# Tuning an antibody against iron(II) transport protein A

The target is bacterial iron(II) transport protein A: MREVLPLDKLDEGEKGKVVDIVGGKGFRMRLVQLGIIPGVEVKIAKSAVLGCPLMVEVNNARIALGRGVASRIWVEKIE

The starting antibody Fv, numbered sequentially along each chain, is: VH: QVQLVETGGGLVQPGGSLRLSCEASEITINDNVITWVRQAPGKGLEWVSLIIIRLPPFLSDSLKGRFTVSRDNSKNTMNLEMNSLRAGDTAVYYCARGNSDLGLGMDVWGQGTTVTVSS VL: AIQLTQSPSSLSASVGDRVTITCQATHDIRKYVNWYQQKPGKAPKLLIYDASNLHTGVPSRFSGSGFGTTFTFTISSLQPEDIATYFCHQGKNPLVIFGPGTKVEIK

Modelled complex:
């Protein structure tokens, strides 16, 4: 039973493997520049709350993502 | 404007088959979350199947073996093939789009297509 | 799997009354509940997403709140056109799970 959901729906500390990114070519290319592409593992470092962005770990770097960006990154939950 | 239109409903005898289609306009099935939801007369909403972007379709466990879900990219449709129909399958069948920007809220619904399973 | 319940299952109120409906989830779904209105013979219509955000074009008399497992939906001043069944829906993941619905009537 695969659990696939938008990245912003993962709980703090959970990991997901990117399966697809929904958006135009420019949007997808910006994410590629951040290392966010299909097959890459992403971990939620800190959940988005009260106007704070979502903090994720990709390739040992922490990246701030707005909710509108994260909701278009589809992941398969690993844990 | 984004639209979903269901077709293929009708009256069918128990054990019969029907094929429902959900045709999308202004969005592509492969880039969206599309679901079949049914509602028996006077009852609540019951999930039937789900397409998440380009992933293989998901079908409710209770319907496996009788129903299959597919997509046809050339027609931009999500299709539900229903076999071995029973009285309990009588319902209005809706397709709907879940919008990830709106909490996966279903902001677009078709008008529904009615399936009646009766002798 | 996440399951939702609603209370009450039905209610009858006067025009102008405040109406409140509760949705309970079996699991913590944070803010991820959506609310729908369904009038007889029509498809459901999204009213509220992520517990408290009004969808475009929804009148301000509708509101929602909650976090975790308990959520409320409120009509501040019931209008005749609000006769409908109201459903909650879990949005924490793409699995489509609805509450059983609350039927609202005018007495």
């Amino acid at each position: 039973m695969r659990e696939v959901l938008p990245l912003d729906k993962l709980d703090e500390g959970e990991k997901g493997k990117v399966v697809d990114i929904v958006g135009g070519k420019g949007f997808r290319m910006r994410l590629v520049q951040l290392g966010i592409i299909p097959g890459v593992e992403v971990k939620i470092a800190k959940s988005a709350v009260l106007g704070c962005p979502l903090m994720v770990e990709v390739n040992n770097a922490r990246i701030a993502l707005g909710r509108g960006v994260a909701s278009r990154i589809w992941v398969e939950k690993i844990e | 404007q984004v639209q979903l239109v269901e077709t293929g409903g009708g009256l069918v005898q128990p054990g019969g088959s029907l094929r429902l289609s959900c045709e999308a306009s202004e969005i592509t099935i492969n880039d969206n979350v599309i679901t079949w939801v049914r509602q028996a007369p006077g009852k609540g909403l019951e999930w039937v199947s789900l397409i998440i972007i380009r992933l293989p379709p998901f079908l409710s466990d209770s319907l496996k073996g009788r129903f299959t879900v597919s997509r046809d990219n050339s027609k931009n449709t999500m299709n539900l093939e229903m076999n071995s129909l029973r009285a309990g399958d009588t319902a209005v069948y809706y397709c709907a789009r879940g919008n990830s920007d709106l909490g996966l809220g279903m902001d677009v619904w078709g008008q529904g297509t009615t399936v009646t399973v009766s002798s | 799997a996440i399951q939702l319940t609603q209370s009450p299952s039905s209610l009858s109120a006067s025009v102008g009354d405040r109406v409140t409906i509760t949705c309970q989830a079996t699991h913590d779904i944070r803010k991820y509940v959506n609310w729908y209105q369904q009038k007889p013979g029509k498809a459901p219509k999204l009213l509220i997403y992520d517990a408290s955000n009004l969808h475009t074009g929804v009148p301000s008399r509708f509101s929602g709140s909650g976090f975790g497992t308990t959520f409320t939906f409120t009509i501040s001043s019931l209008q005749p056109e609000d006769i409908a069944t109201y459903f909650c829906h879990q949005g924490k993941n793409p699995l489509v799970i609805f509450g059983p619905g609350t039927k609202v009537e005018i007495k």

All structures and binding effects here are computed predictions, untested by experiment.

## 1. Heavy L55Y

What does heavy L55Y, in CDR-H2, do to the starting design?

Result: It ranks about the same, so leucine stays. Tyrosine keeps the contact with target V4 and adds a hydrogen bond to target E76, with no evident benefit.

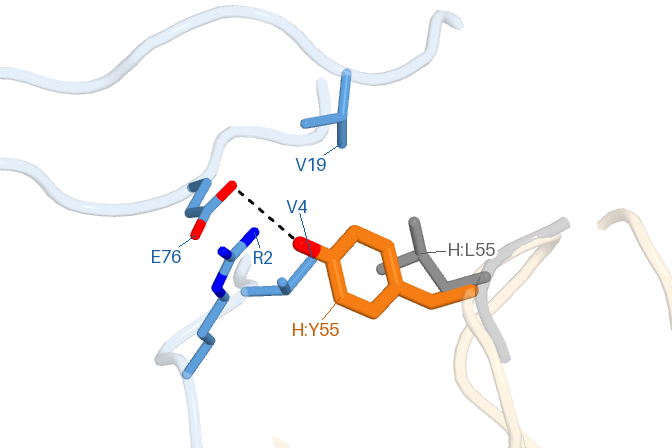
Heavy L55Y (old side chain gray, new orange) is shown with target V4 and E76 (blue). Throughout, dashed lines are the polar contacts of just the one model drawn; only those that persist from model to model count as bonds in the text.

## 2. Light D50T

What follows when light D50T removes a negative charge from CDR-L2?

Result: The variant is far less likely to bind, by the model, and is dropped. Aspartate forms a salt bridge with target R67, while threonine makes no lasting contact. The lost charge pair probably contributes, though contacts with target K9 and S71 also disappear elsewhere.

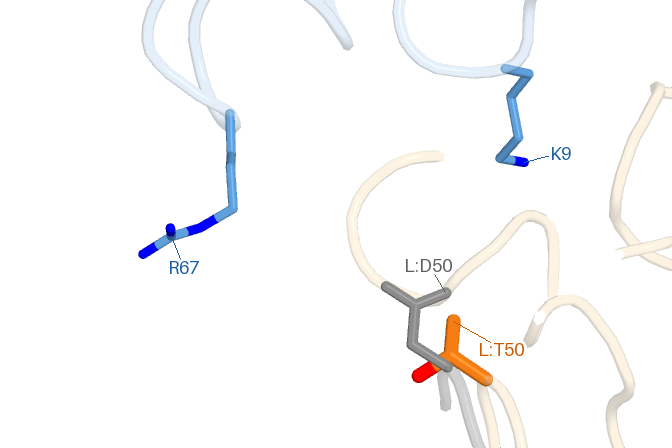
Light D50T is shown with target K9 and R67.

## 3. Light N93G

How does CDR-L3 respond to light N93G?

Result: The design ranks worse, and asparagine stays. It rests against target L5, which glycine hardly reaches. Lost packing or a looser loop could be responsible.

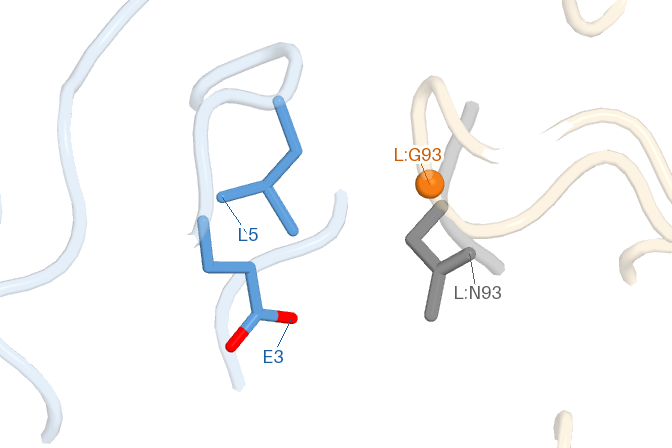
Light N93G is shown with target E3 and L5.

## 4. Light R30P

What if light R30P puts a proline into CDR-L1?

Result: The mutation ranks worse and is discarded. Arginine hydrogen-bonds to the backbone of target D8 and pairs with target D11, and proline does neither. Those losses need not be the cause, since proline also restricts the loop's backbone.

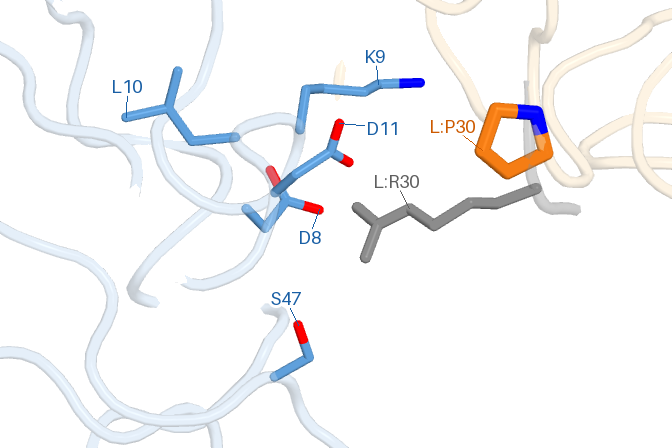
Light R30P is shown with target D8, K9 and D11.

## 5. Heavy D101Y

How does heavy D101Y, an aromatic in place of an acid, fare in CDR-H3?

Result: By the model, it is less likely to bind, so aspartate remains. A hydrogen bond to target S71 and a salt bridge with target R72 give way to packing against target G68 and R72 and a hydrogen bond to the latter. This basic spot may prefer negative charge or less bulk.

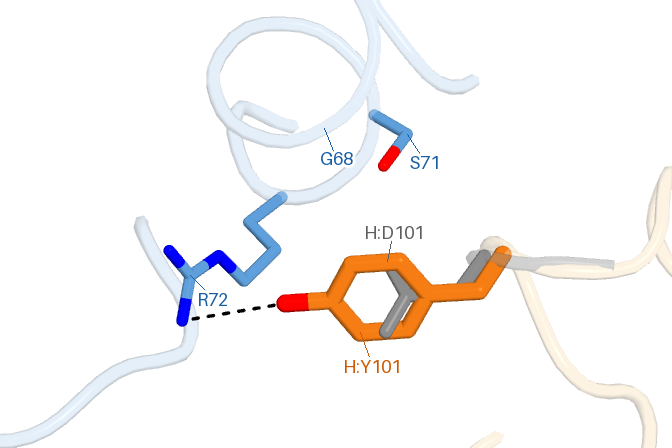
Heavy D101Y is shown with target G68, S71 and R72.

## 6. Heavy G103D

What happens when heavy G103D adds an acid to CDR-H3?

Result: It ranks worse, and glycine stays. Glycine only grazes target K9, whereas aspartate engages it and forms a salt bridge with target R67. However, the acid sits near the like-charged target D8, and heavy S100 and D101 lose hydrogen bonds to target S71. These costs plausibly outweigh the gains.

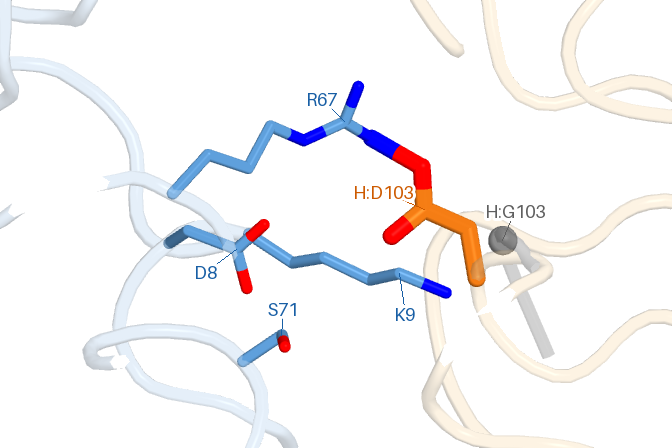
Heavy G103D is shown with target D8, K9, R67 and S71.

## 7. Heavy D101E

Does lengthening the CDR-H3 acid with heavy D101E matter?

Result: The ranking is essentially unchanged, and aspartate is retained. Glutamate only brushes target S71 and R72, so aspartate's direct bonds to them seem dispensable. Set beside tyrosine, this suggests that a modest-sized acid nearby is enough.

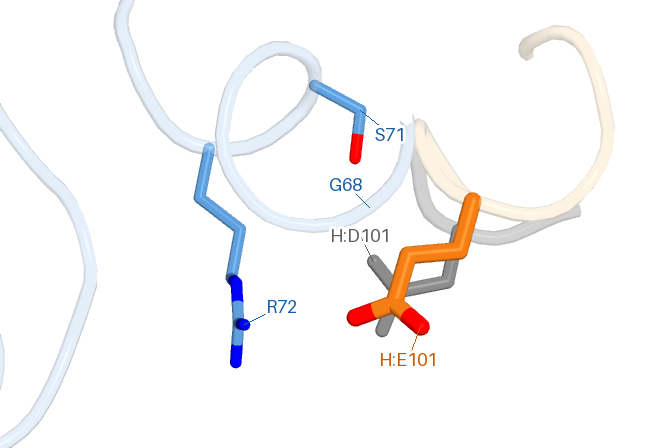
Heavy D101E is shown with target G68, S71 and R72.

## 8. Heavy R54L

What comes of heavy R54L, which makes a charged CDR-H2 position hydrophobic?

Result: The variant is more likely to bind, by the model, and becomes the working design. Arginine's salt bridge with target D20 is replaced by packing and a hydrogen bond from the binder's backbone. The pose also shifts: heavy D31 pairs backbones with target G23, and heavy V33 moves from target W74 to V22. The gain may come from this closer fit along the target's strand.

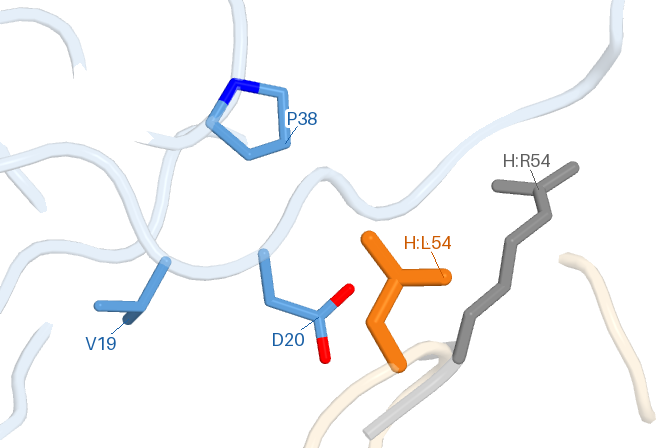
Heavy R54L is shown with target V19, D20 and P38, the old binder overlaid on the new pose.

## 9. Heavy L104M

How does the conservative swap heavy L104M play out in CDR-H3?

Result: It ranks far worse than the working design and is dropped. Both side chains lie against target W74 in this pose, so the contacts do not explain the fall.

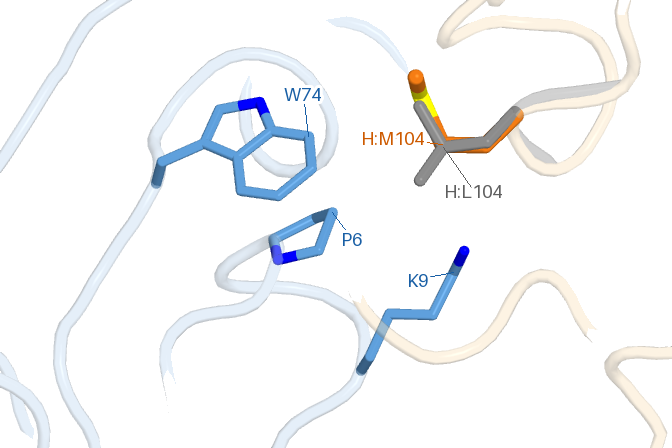
Heavy L104M is shown with target P6, K9 and W74.

## 10. Heavy G103F

What does a large ring do in CDR-H3, as heavy G103F?

Result: The model finds this variant far less likely to bind, and glycine stays. Phenylalanine reaches target R67 and S71, where glycine merely skims target K9, but heavy D31 and light R30 lose hydrogen bonds to the target's backbone. With aspartate also unfavorable, the loop may need glycine's smallness or flexibility.

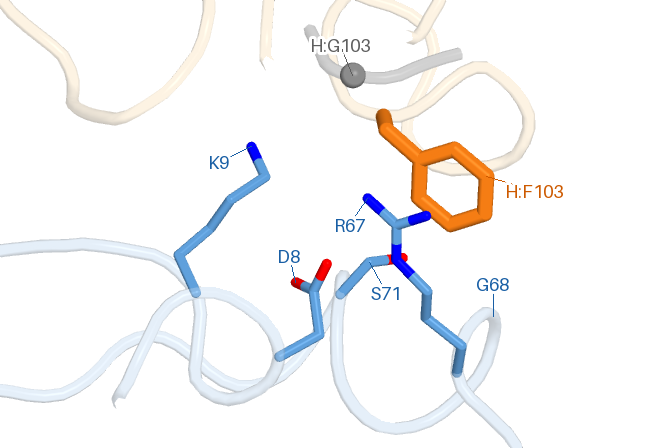
Heavy G103F is shown with target K9, R67 and S71.

## 11. Heavy I53H

What is the effect of heavy I53H in CDR-H2?

Result: It ranks better and joins heavy R54L in the working design. The residue's backbone still hydrogen-bonds to target D20, while its side chain moves from target V22 to R28. A flat, polar ring may suit that arginine better than isoleucine can.

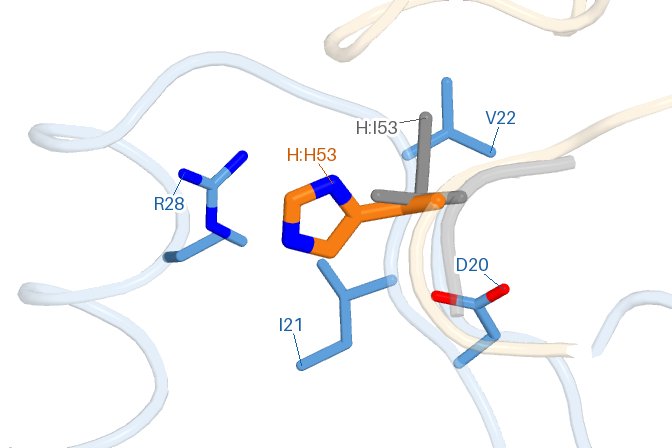
Heavy I53H is shown with target D20, V22 and R28.

## 12. Heavy L104F

How does heavy L104F, a bulkier hydrophobe in CDR-H3, compare?

Result: The design ranks far worse, so leucine remains. Phenylalanine keeps the contact with target W74 and adds target P6, but heavy D31 loses contacts with target G23 and G24, and light K92 leaves target L5. Since methionine also fares poorly, leucine's particular shape seems to matter.

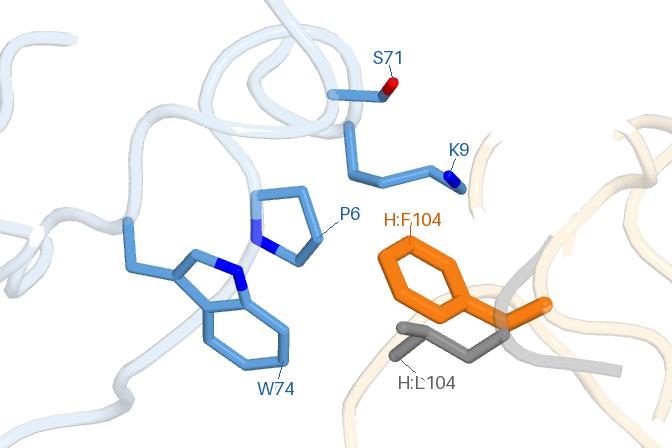
Heavy L104F is shown with target P6 and W74.

## 13. Heavy G98L

What if heavy G98L adds a side chain near the start of CDR-H3?

Result: Binding is far less likely, by the model, and the mutation is discarded. Neither residue holds a contact with the target, so the effect is probably indirect, perhaps through loop shape. Heavy S100 changes how it bonds to target S71, and heavy D31 again loses contacts with target G23 and G24.

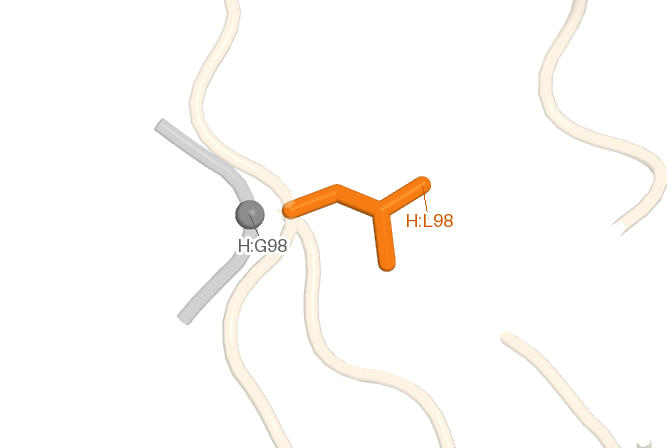
Heavy G98L is shown, with no target residue near enough to draw.

## 14. Light P94E

What does light P94E do in CDR-L3?

Result: It ranks better and is carried forward with both heavy mutations. Proline leans on target W74, whereas glutamate lies against target V4 and hydrogen-bonds to its backbone through both main chain and side chain. Light N93 also gains packing against target E3 and L5. The backbone NH that proline lacks may matter more than the new charge.

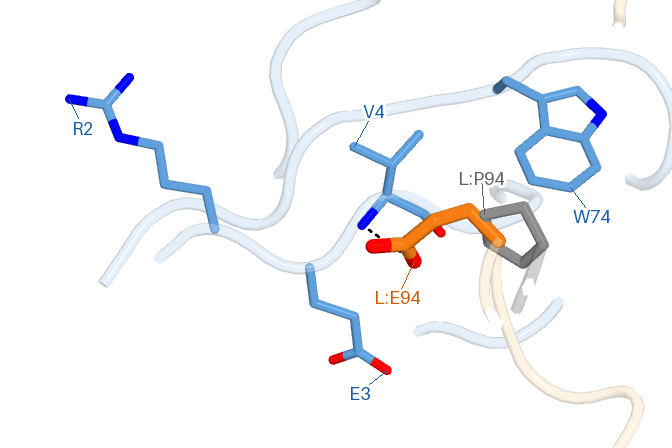
Light P94E is shown with target E3, V4 and W74.

## 15. Light R30K

What changes when light R30K swaps one basic CDR-L1 residue for another?

Result: The variant is about as likely to bind, by the model, and arginine stays. Lysine reproduces its hydrogen bond to the backbone of target K9, along with its packing and salt bridge at target D11.

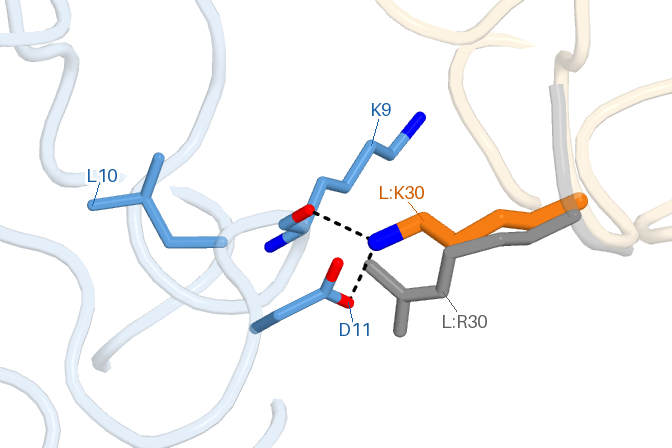
Light R30K is shown with target K9, L10 and D11.

## 16. Light R30G

And if light R30G removes that side chain altogether?

Result: It ranks about level with the working design, which stays as it is. Glycine gives up the contacts with target K9 and D11, so they appear to add little. The earlier proline penalty may therefore reflect backbone restriction, although that step uses a different working design.

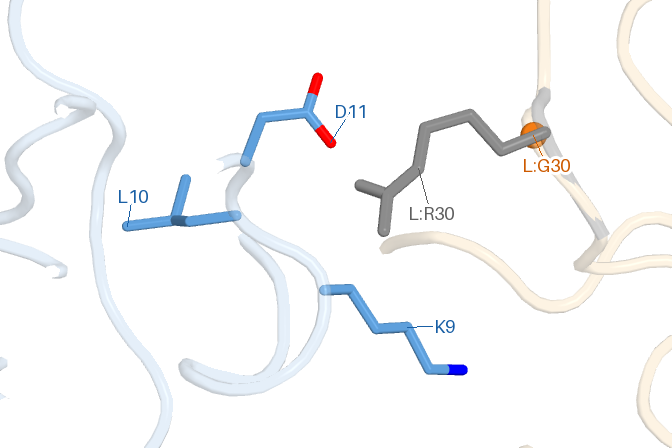
Light R30G is shown with target K9, L10 and D11.

## What this target wants

The best design carries heavy I53H/R54L and light P94E. It ranks far better than the start, and its interface is predicted with confidence: VH: QVQLVETGGGLVQPGGSLRLSCEASEITINDNVITWVRQAPGKGLEWVSLIIHLLPPFLSDSLKGRFTVSRDNSKNTMNLEMNSLRAGDTAVYYCARGNSDLGLGMDVWGQGTTVTVSS VL: AIQLTQSPSSLSASVGDRVTITCQATHDIRKYVNWYQQKPGKAPKLLIYDASNLHTGVPSRFSGSGFGTTFTFTISSLQPEDIATYFCHQGKNELVIFGPGTKVEIK

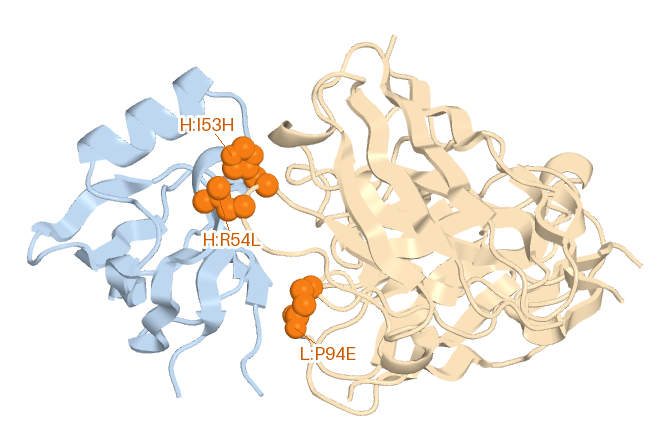
The final complex shows the target in pale blue, the binder in pale orange and the mutated side chains as orange spheres.

The predictions favor backbone hydrogen bonds along two stretches of the target. Heavy positions 53 to 55 bond to target D20, with histidine preferred at 53 and leucine at 54, while heavy D31 pairs with target G23. At target V4, they favor a residue at light 94 that can pair backbones, as glutamate does.

They also favor acids facing the target's helical arginines: aspartate at light 50 for target R67, and either acid at heavy 101 near target R72. Leucine is the preferred fit at heavy 104, against target P6 and W74, and asparagine at light 93 covers target L5. Light 30 and heavy 55 are more tolerant.

The changes to avoid, by the model, are adding side chains at heavy G98 or G103, reshaping heavy L104, putting an aromatic at heavy 101, neutralizing light D50, trimming light N93 to glycine and placing proline at light 30.